A surface that combines a cluster of arginines with glycine-rich loops sets a binder two chemical problems. Arginine offers a positive charge at the end of a long, partly hydrophobic arm, whereas such loops offer mostly backbone and shallow contours. The site considered here, on an RNA methyltransferase from the Bacteroidota/Chlorobiota group, had both features. All structures and binding effects below are model predictions, and none was measured in an experiment.

Target sequence: MKPDGEPGRSGFSAKKSNGRRFPSKRTIRGAFSCSAASFAVPFPSCRSIFMPTPLSNRRRKAIAALTRRRGRRRHDRTLVEGPRALRAALDADAPLVEVVVTPEGRGDPTVQALLEQLSVSVHETDPDTMTTLTDVETPQGVVAVAERRLRDPETVPEQIGEAGTVLVLDGIQDPGNVGTLLRTAAWFGAQAVVAGPGTAGLYGPKVMRAGAGSHWALPLARTDAPGPFLDRLRRHGAALYGADLQGTRADAWGPDRPSALVLGSEAHGLSAAVLDRLDLTVSLPGAPDRPAAESLNVAVAGGILLYEWLGP

Starting minibinder, 66 residues: SEEEKQRRFAEMRRRLEAQIAEARRGAEAGDPIDAENYAYLEKIRAMADAGQNEEAEILFIGFINS

Computed backbone of the complex, before any changes:
């Protein structure tokens, strides 16, 4: 199936520009042109809210690929699943590319209100096809595509400033913990979050769901080399802190700015490369004389430390 | 238990080898993402071969969850 009147975009050759001019001016909206002609017949408004076009097979394949890591990396895009996530993305001016609805979703007043605010193409597909475009069975009937907004990790230390605060995620595997930490970091106003190796993908579907839209308000980056990254932060004046069971009690921490806080793996804590670079490690000790218990969940510990670090 | 841990590492190794094979095929077909994945997954395998199974597992699970 092909979208009527909207030829497929040739994507690959546009990415070969060495002049750093990217993207093309060939963004085509699925809206009809409005005319100021003297006709008295009411037309649909000139807003970008129009009758959806059928979802083409080419678009379907590209969108379905975004459920997988390889597809998200290949297209530099991610999925925004459902009306609540779409609302959060719109409110944060996320870089939306297109939206897909089912007939049931298009009939839903909540979804209709969201569609009226869109300036991007809207496509329609059947419910069975919709299930192939998302991780969930979607009675909500809407999914959007957004561009990922990953910053070059080199810019984070360069832009830290005198009051800067950078959260670093060192090997945090669980997408739920990552998303919760992003949400908490955004809530307290961290300047940026940087994910190291072993950390779950920042734009994976479970992280996106747990992050509750915070991805769009929070500068995000990845580094393959957390040690050298921390070295650059230090050269720009940042104090380097990390969460560790053997650290200074959080109530005696007294964090300086600019600074970075590193949270480590759920199972193994901070990597040796990170530990070797920290100015101070910080802990949240348990109640004395309690039986040996496992450490706090990293998202819970991170939340408490984020409050100590960034809270009023 | 130690037996559960060894089963977990064996399952990780099986999944890792499957991922390496997939990434290698894509890299040989000229896909730059698969070439990057192949190199990264081979690093993880080298860590596991060197006895660093827990570190390899962290990286591999993070890769899968990316």
């Amino acid at each position: 199936m092909k979208p009527d009147g909207e030829p497929g975009r040739s994507g690959f050759s546009a990415k070969k520009s060495n002049g750093r001019r990217f993207p093309s001016k060939r963004t085509i909206r699925g809206a009809f042109s409005c005319s100021a002609a003297s006709f008295a017949v009411p037309f649909p408004s000139c807003r970008s809210i129009f009758m959806p076009t059928p979802l083409s097979n080419r678009r379907r394949k590209a969108i379905a690929a975004l459920t997988r890591r390889r597809g998200r990396r290949r297209h530099d895009r991610t999925l925004v699943e459902g009306p609540r996530a779409l609302r959060a993305a719109l409110d944060a001016d996320a870089p939306l590319v297109e939206v897909v609805v089912t007939p049931e979703g298009r009939g839903d007043p909540t979804v209709q209100a969201l569609l009226e605010q869109l300036s991007v193409s809207v496509h329609e597909t059947d419910p069975d096809t919709m299930t192939t475009l998302t991780d969930v069975e979607t009675p909500q009937g809407v999914v959007a595509v957004a561009e990922r907004r990953l910053r070059d990790p080199e810019t984070v230390p360069e832009q830290i400033g005198e009051a800067g605060t950078v959260l670093v995620l060192d090997g945090i595997q669980d997408p739920g913990n990552v998303g919760t930490l992003l949400r908490t970091a955004a809530w307290f106003g961290a300047q940026a979050v940087v994910a190291g190796p072993g950390t779950a993908g920042l734009y994976g579907p479970k992280v996106m769901r747990a992050g509750a839209g915070s991805h769009w308000a929070l500068p995000l980056a990845r580094t393959d080399a957390p040690g050298p990254f921390l070295d650059r932060l230090r050269r720009h004046g940042a104090a380097l802190y990390g969460a560790d069971l053997q650290g200074t009690r959080a109530d005696a921490w007294g964090p300086d700015r600019p600074s970075a806080l590193v949270l480590g793996s759920e199972a193994h804590g901070l990597s040796a490369a990170v530990l070797d670079r920290l100015d101070l490690t910080v802990s949240l000790p348990g109640a004395p004389d309690r039986p040996a218990a496992e450490s706090l969940n990293v998202a819970v510990a991170g939340g408490i430390l984020l409050y100590e670090w960034l809270g009023p | 238990s130690e037996e559960e841990k060894q089963r977990r590492f064996a399952e990780m190794r099986r999944r890792l080898e499957a991922q390496i094979a997939e990434a290698r095929r894509g890299a040989e077909a000229g896909d730059p993402i698969d070439a990057e994945n192949y190199a990264y997954l081979e690093k993880i395998r080298a860590m596991a071969d060197a006895g660093q199974n827990e570190e390899a597992e962290i990286l591999f699970i993070g890769f899968i969850n990316s």

The binder's first two helices faced the target's helical arginines R70, R73 and R74. Its third helix ran along the target loops bearing Q173, P197 and H268 and ended near R69. Each mutant was compared with the reference, the best design so far, which at first was the starting sequence.

The first mutant carried I61→T, in helix 3, where the isoleucine packed against target Q173. The modelled interaction was essentially unchanged, and the edit was not kept. Threonine made the same contact, suggesting that a smaller, more polar branched side chain was enough.

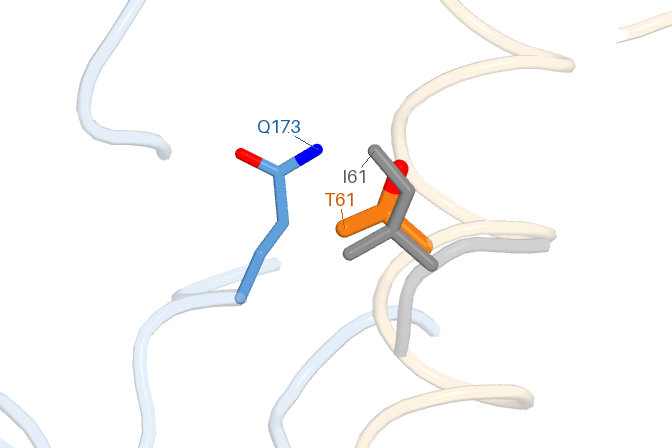
I61→T beside target Q173, with the old side chain in gray, the new one in orange and target residues in blue. Throughout, dashed lines are the polar contacts of just the one model drawn; the description keeps to bonds found in a majority of the models.

Next, E22→Q, E54→S and S66→K were made together. E22 in helix 1 formed a salt bridge with target R70, and E54 in helix 3 hydrogen-bonded and packed with target H268. The terminal S66 lay against target R69 and bonded to R72 through its backbone. This mutant was far less likely to bind, by the model, and had no reliable placement. Removing acids and adding a lysine near arginines may have been costly, but the effects could not be separated.

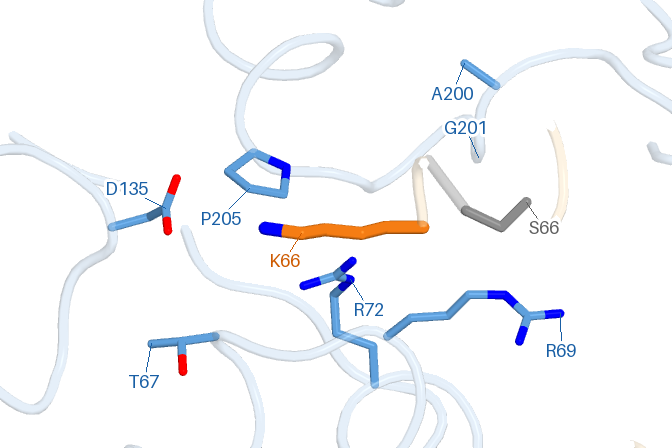
S66→K among target residues including R69, R72 and G201.

F63→Q replaced a helix 3 ring that rested on target R69. The calculation favored it, and it became the reference. Glutamine only grazed R69, and binder N65 lost a backbone hydrogen bond to target G201, so the contacts did not explain the gain.

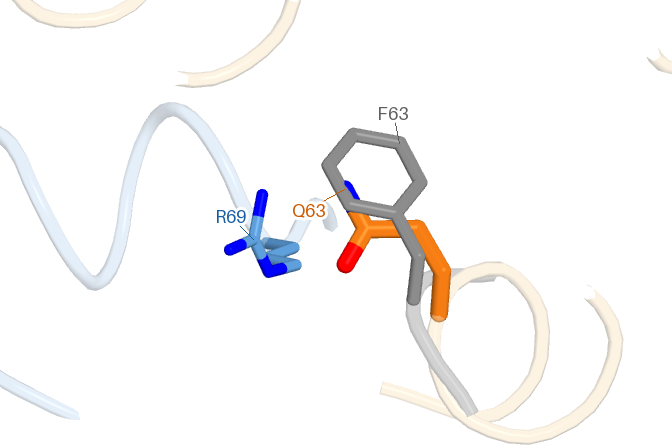
F63→Q beside target R69.

In helix 2, Y40→Q changed a tyrosine that brushed target P197 and G198. The modelled interaction got weaker, and the edit was dropped. The glutamine hydrogen-bonded to target R69, and binder Q63 now packed there too. Perhaps the ring had supported the binder's shape in a way these new contacts could not replace.

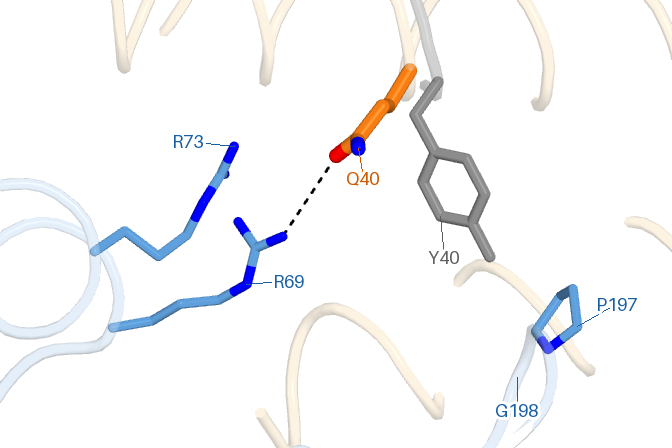
Y40→Q with target R69, R73, P197 and G198.

I58→A shortened a helix 3 side chain that nestled against target G171, Q173, S265 and H268. It was disfavored by the calculation. Alanine made only glancing contact with target Q173, G198 and H268, and binder E54 stopped packing on H268. The isoleucine's bulk probably filled the space between these loops.

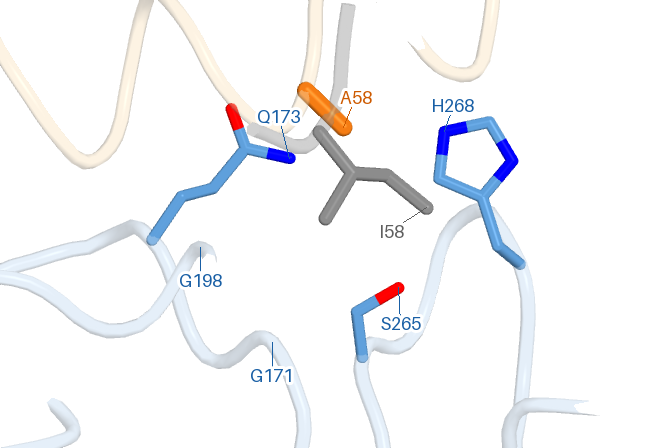
I58→A with target G171, Q173, G198, S265 and H268.

The following mutant combined N37→D, I61→T and Q63→F. In the reference, N37 in helix 2 and Q63 each lightly touched target R69, while I61 packed on target Q173. The modelled interaction got stronger, and all three edits passed into the new reference. D37 formed salt bridges with target R69 and R73, T61 kept its contact, and the restored F63 lay on R69 again. Target R70 also exchanged binder D31 for E22 as a salt-bridge partner. An acid between arginines made chemical sense, although N37→D was never tested alone and could not be assigned the gain.

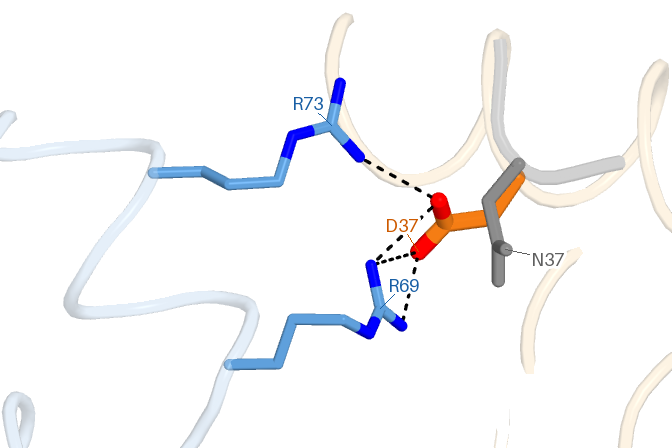
N37→D with target R69 and R73.

E54→L altered the glutamate that now simply packed against target H268. The calculation showed no clear preference, so the reference stood. Leucine also packed on the histidine, and binder D34 gained packing with target R70. The acid at position 54 appeared to be dispensable.

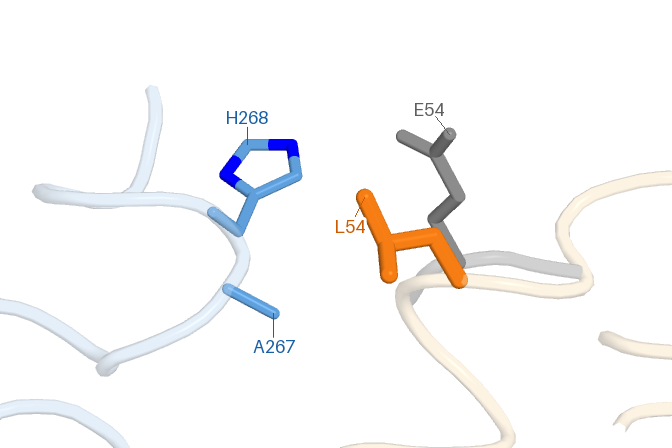
E54→L beside target A267 and H268.

With E22→D, the acid paired with target R70 became one carbon shorter. By the model, binding was about as likely as before, and E22 stayed. Aspartate preserved the salt bridge, presumably because the flexible arginine could accommodate either length.

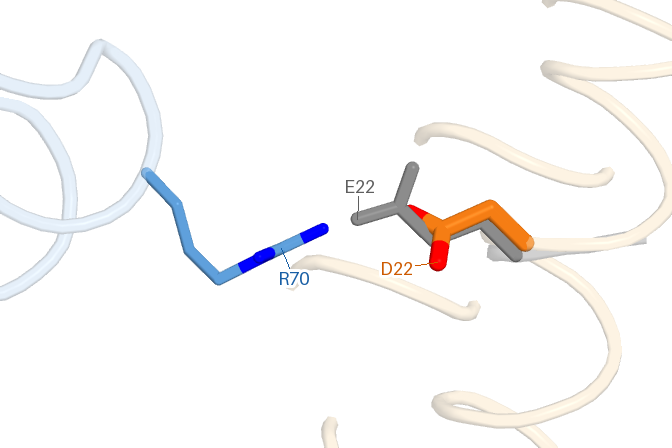
E22→D beside target R70.

Another mutant joined I58→S, G62→Q and S66→V. I58 packed on target G171, Q173 and H268, and G62, also in helix 3, skimmed target Q173 and the loop from G198 to G201. S66 contacted target R69 and R72 and hydrogen-bonded to the backbone of G201. The calculation strongly disfavored the combination and found no dependable binding arrangement. Lost packing, crowding at the loop and the missing serine hydroxyl were all possible causes.

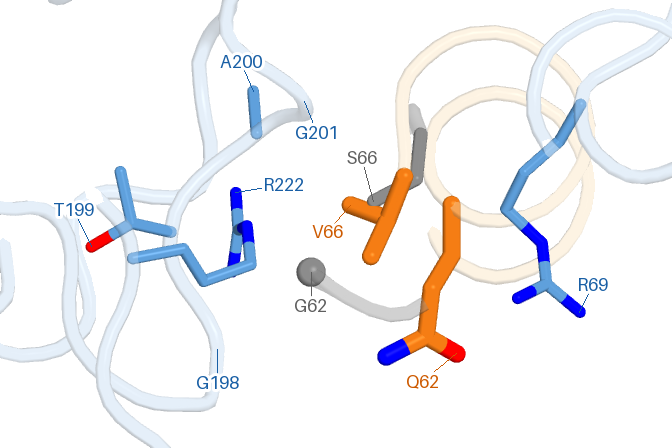
S66→V and G62→Q near target R69, R222 and the loop from G198 to G201.

I33→D, E57→V and T61→L were then introduced together. I33 in helix 2 lay against target R73 and R74, E57 in helix 3 just reached target Q173 and H268, and T61 packed on Q173. The modelled interaction became much weaker, leaving no trustworthy complex to inspect. Aspartate may have been a poor substitute for hydrophobic contact with the arginine arms, but either other edit could have been responsible.

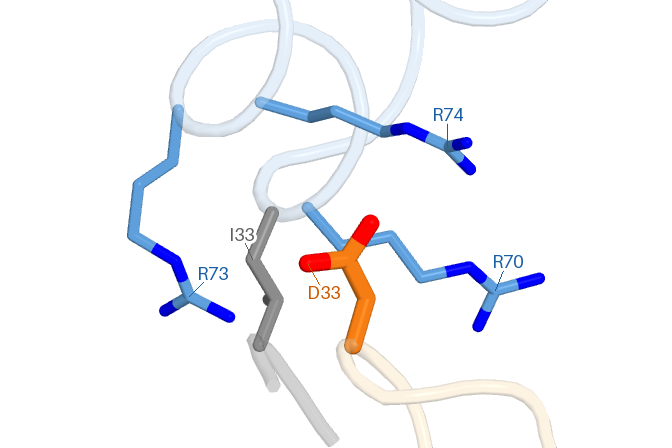
I33→D with target R70, R73 and R74.

L59→M exchanged the helix 3 leucine that sat against target P197. The model made this mutant less likely to bind, and leucine was retained. Methionine still packed on the proline, so the contacts gave no clear explanation, though its greater flexibility might have carried a cost.

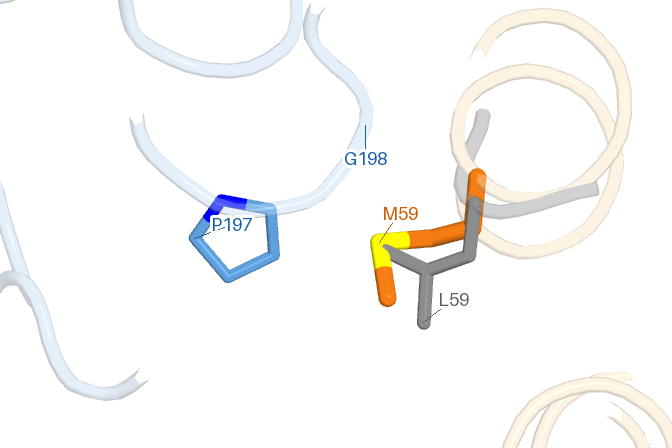
L59→M beside target P197 and G198.

In helix 2, D34→Y replaced an aspartate that formed a salt bridge with target R70. The edit was favored by the calculation and was carried into the reference. Tyrosine packed against R70, while binder D37 gained a salt bridge to that arginine. The likely benefit was a division of labor, with the ring covering the side chain and a neighboring acid meeting its charge.

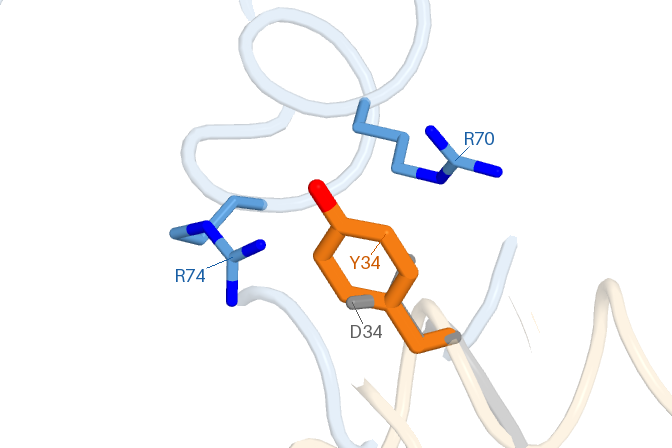
D34→Y with target R70 and R74.

Q19→P put a proline into helix 1, where the glutamine made only slight contact with target R70. The modelled interaction held roughly steady, and the edit was not adopted. Proline had no lasting target contact, and binder E57 gained a hydrogen bond to target H268. Position 19 seemed to contribute little, although proline ordinarily strains a helix.

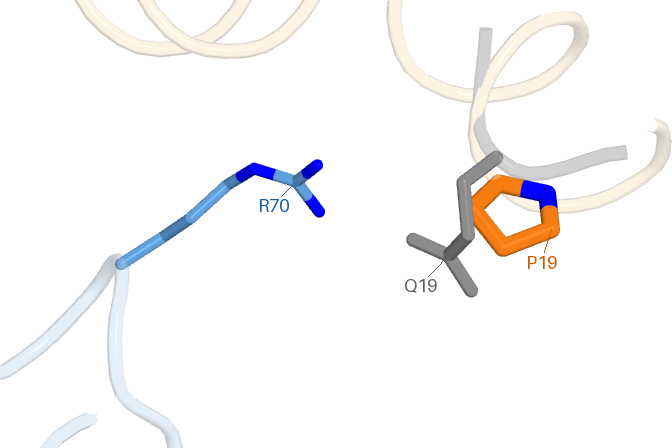
Q19→P near target R70.

G62→H added a side chain where the glycine passed close to target Q173, G198, T199 and A200. Binding became far less likely, by the model, and no convincing pose emerged. There was probably no room for a ring between helix and loop. Such crowding would also fit the earlier mutant containing G62→Q.

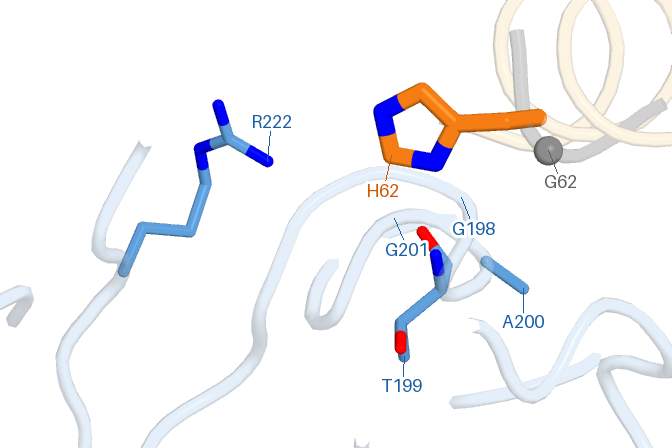
G62→H near target R222 and the loop from G198 to G201.

Y34→W enlarged the aromatic group lying on target R70. The calculation rated the two about equally, and tyrosine remained. Tryptophan packed on the same arginine, suggesting that either ring provided enough surface.

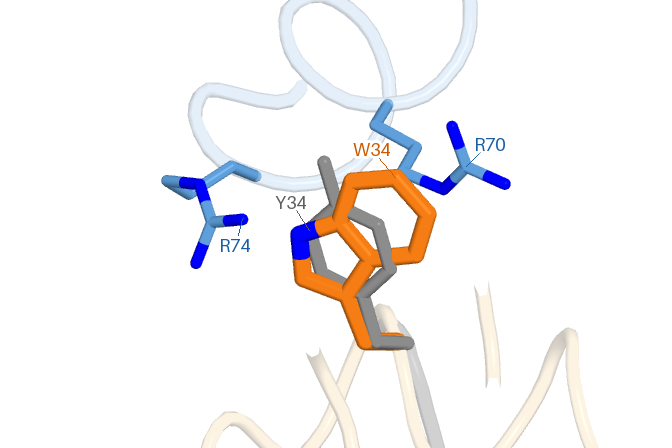
Y34→W with target R70 and R74.

The best design overall was therefore the reference established by D34→Y, which also carried N37→D and I61→T, with position 63 back at its original phenylalanine. Its modelled interaction was far stronger than that of the start, and its interface was predicted with confidence.

Final sequence: SEEEKQRRFAEMRRRLEAQIAEARRGAEAGDPIYAEDYAYLEKIRAMADAGQNEEAEILFTGFINS

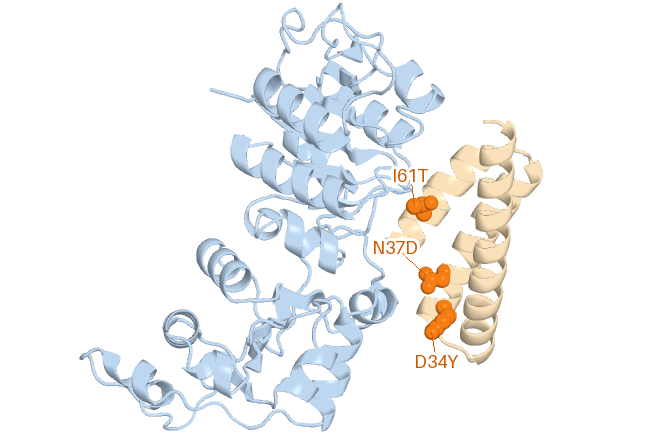
The final complex, with the target in pale blue, the binder in pale orange and side chains that differ from the start as orange spheres.

Against this target's arginines, the predictions favored a mixture of charge and packing. An aromatic residue at binder position 34 covered R70, and I33 lay on R70, R73 and R74. Around them, acids at binder positions 22, 31, 36 and 37 supplied salt bridges, with D37 reaching R69, R70 and R73. Along the target's loops, the calculation preferred the bulk of isoleucine at binder position 58, leucine at 59 against P197, and glycine at 62. Binder N65 and S66 added hydrogen bonds to the target backbone, though neither was varied alone. Positions 19, 54 and 61 tolerated the single edits tried, while the preference at 63 remained unsettled. The predictions argued against shrinking I58, putting methionine at 59 or trading Y40 for glutamine, and most strongly, among single edits, against a bulky side chain at 62.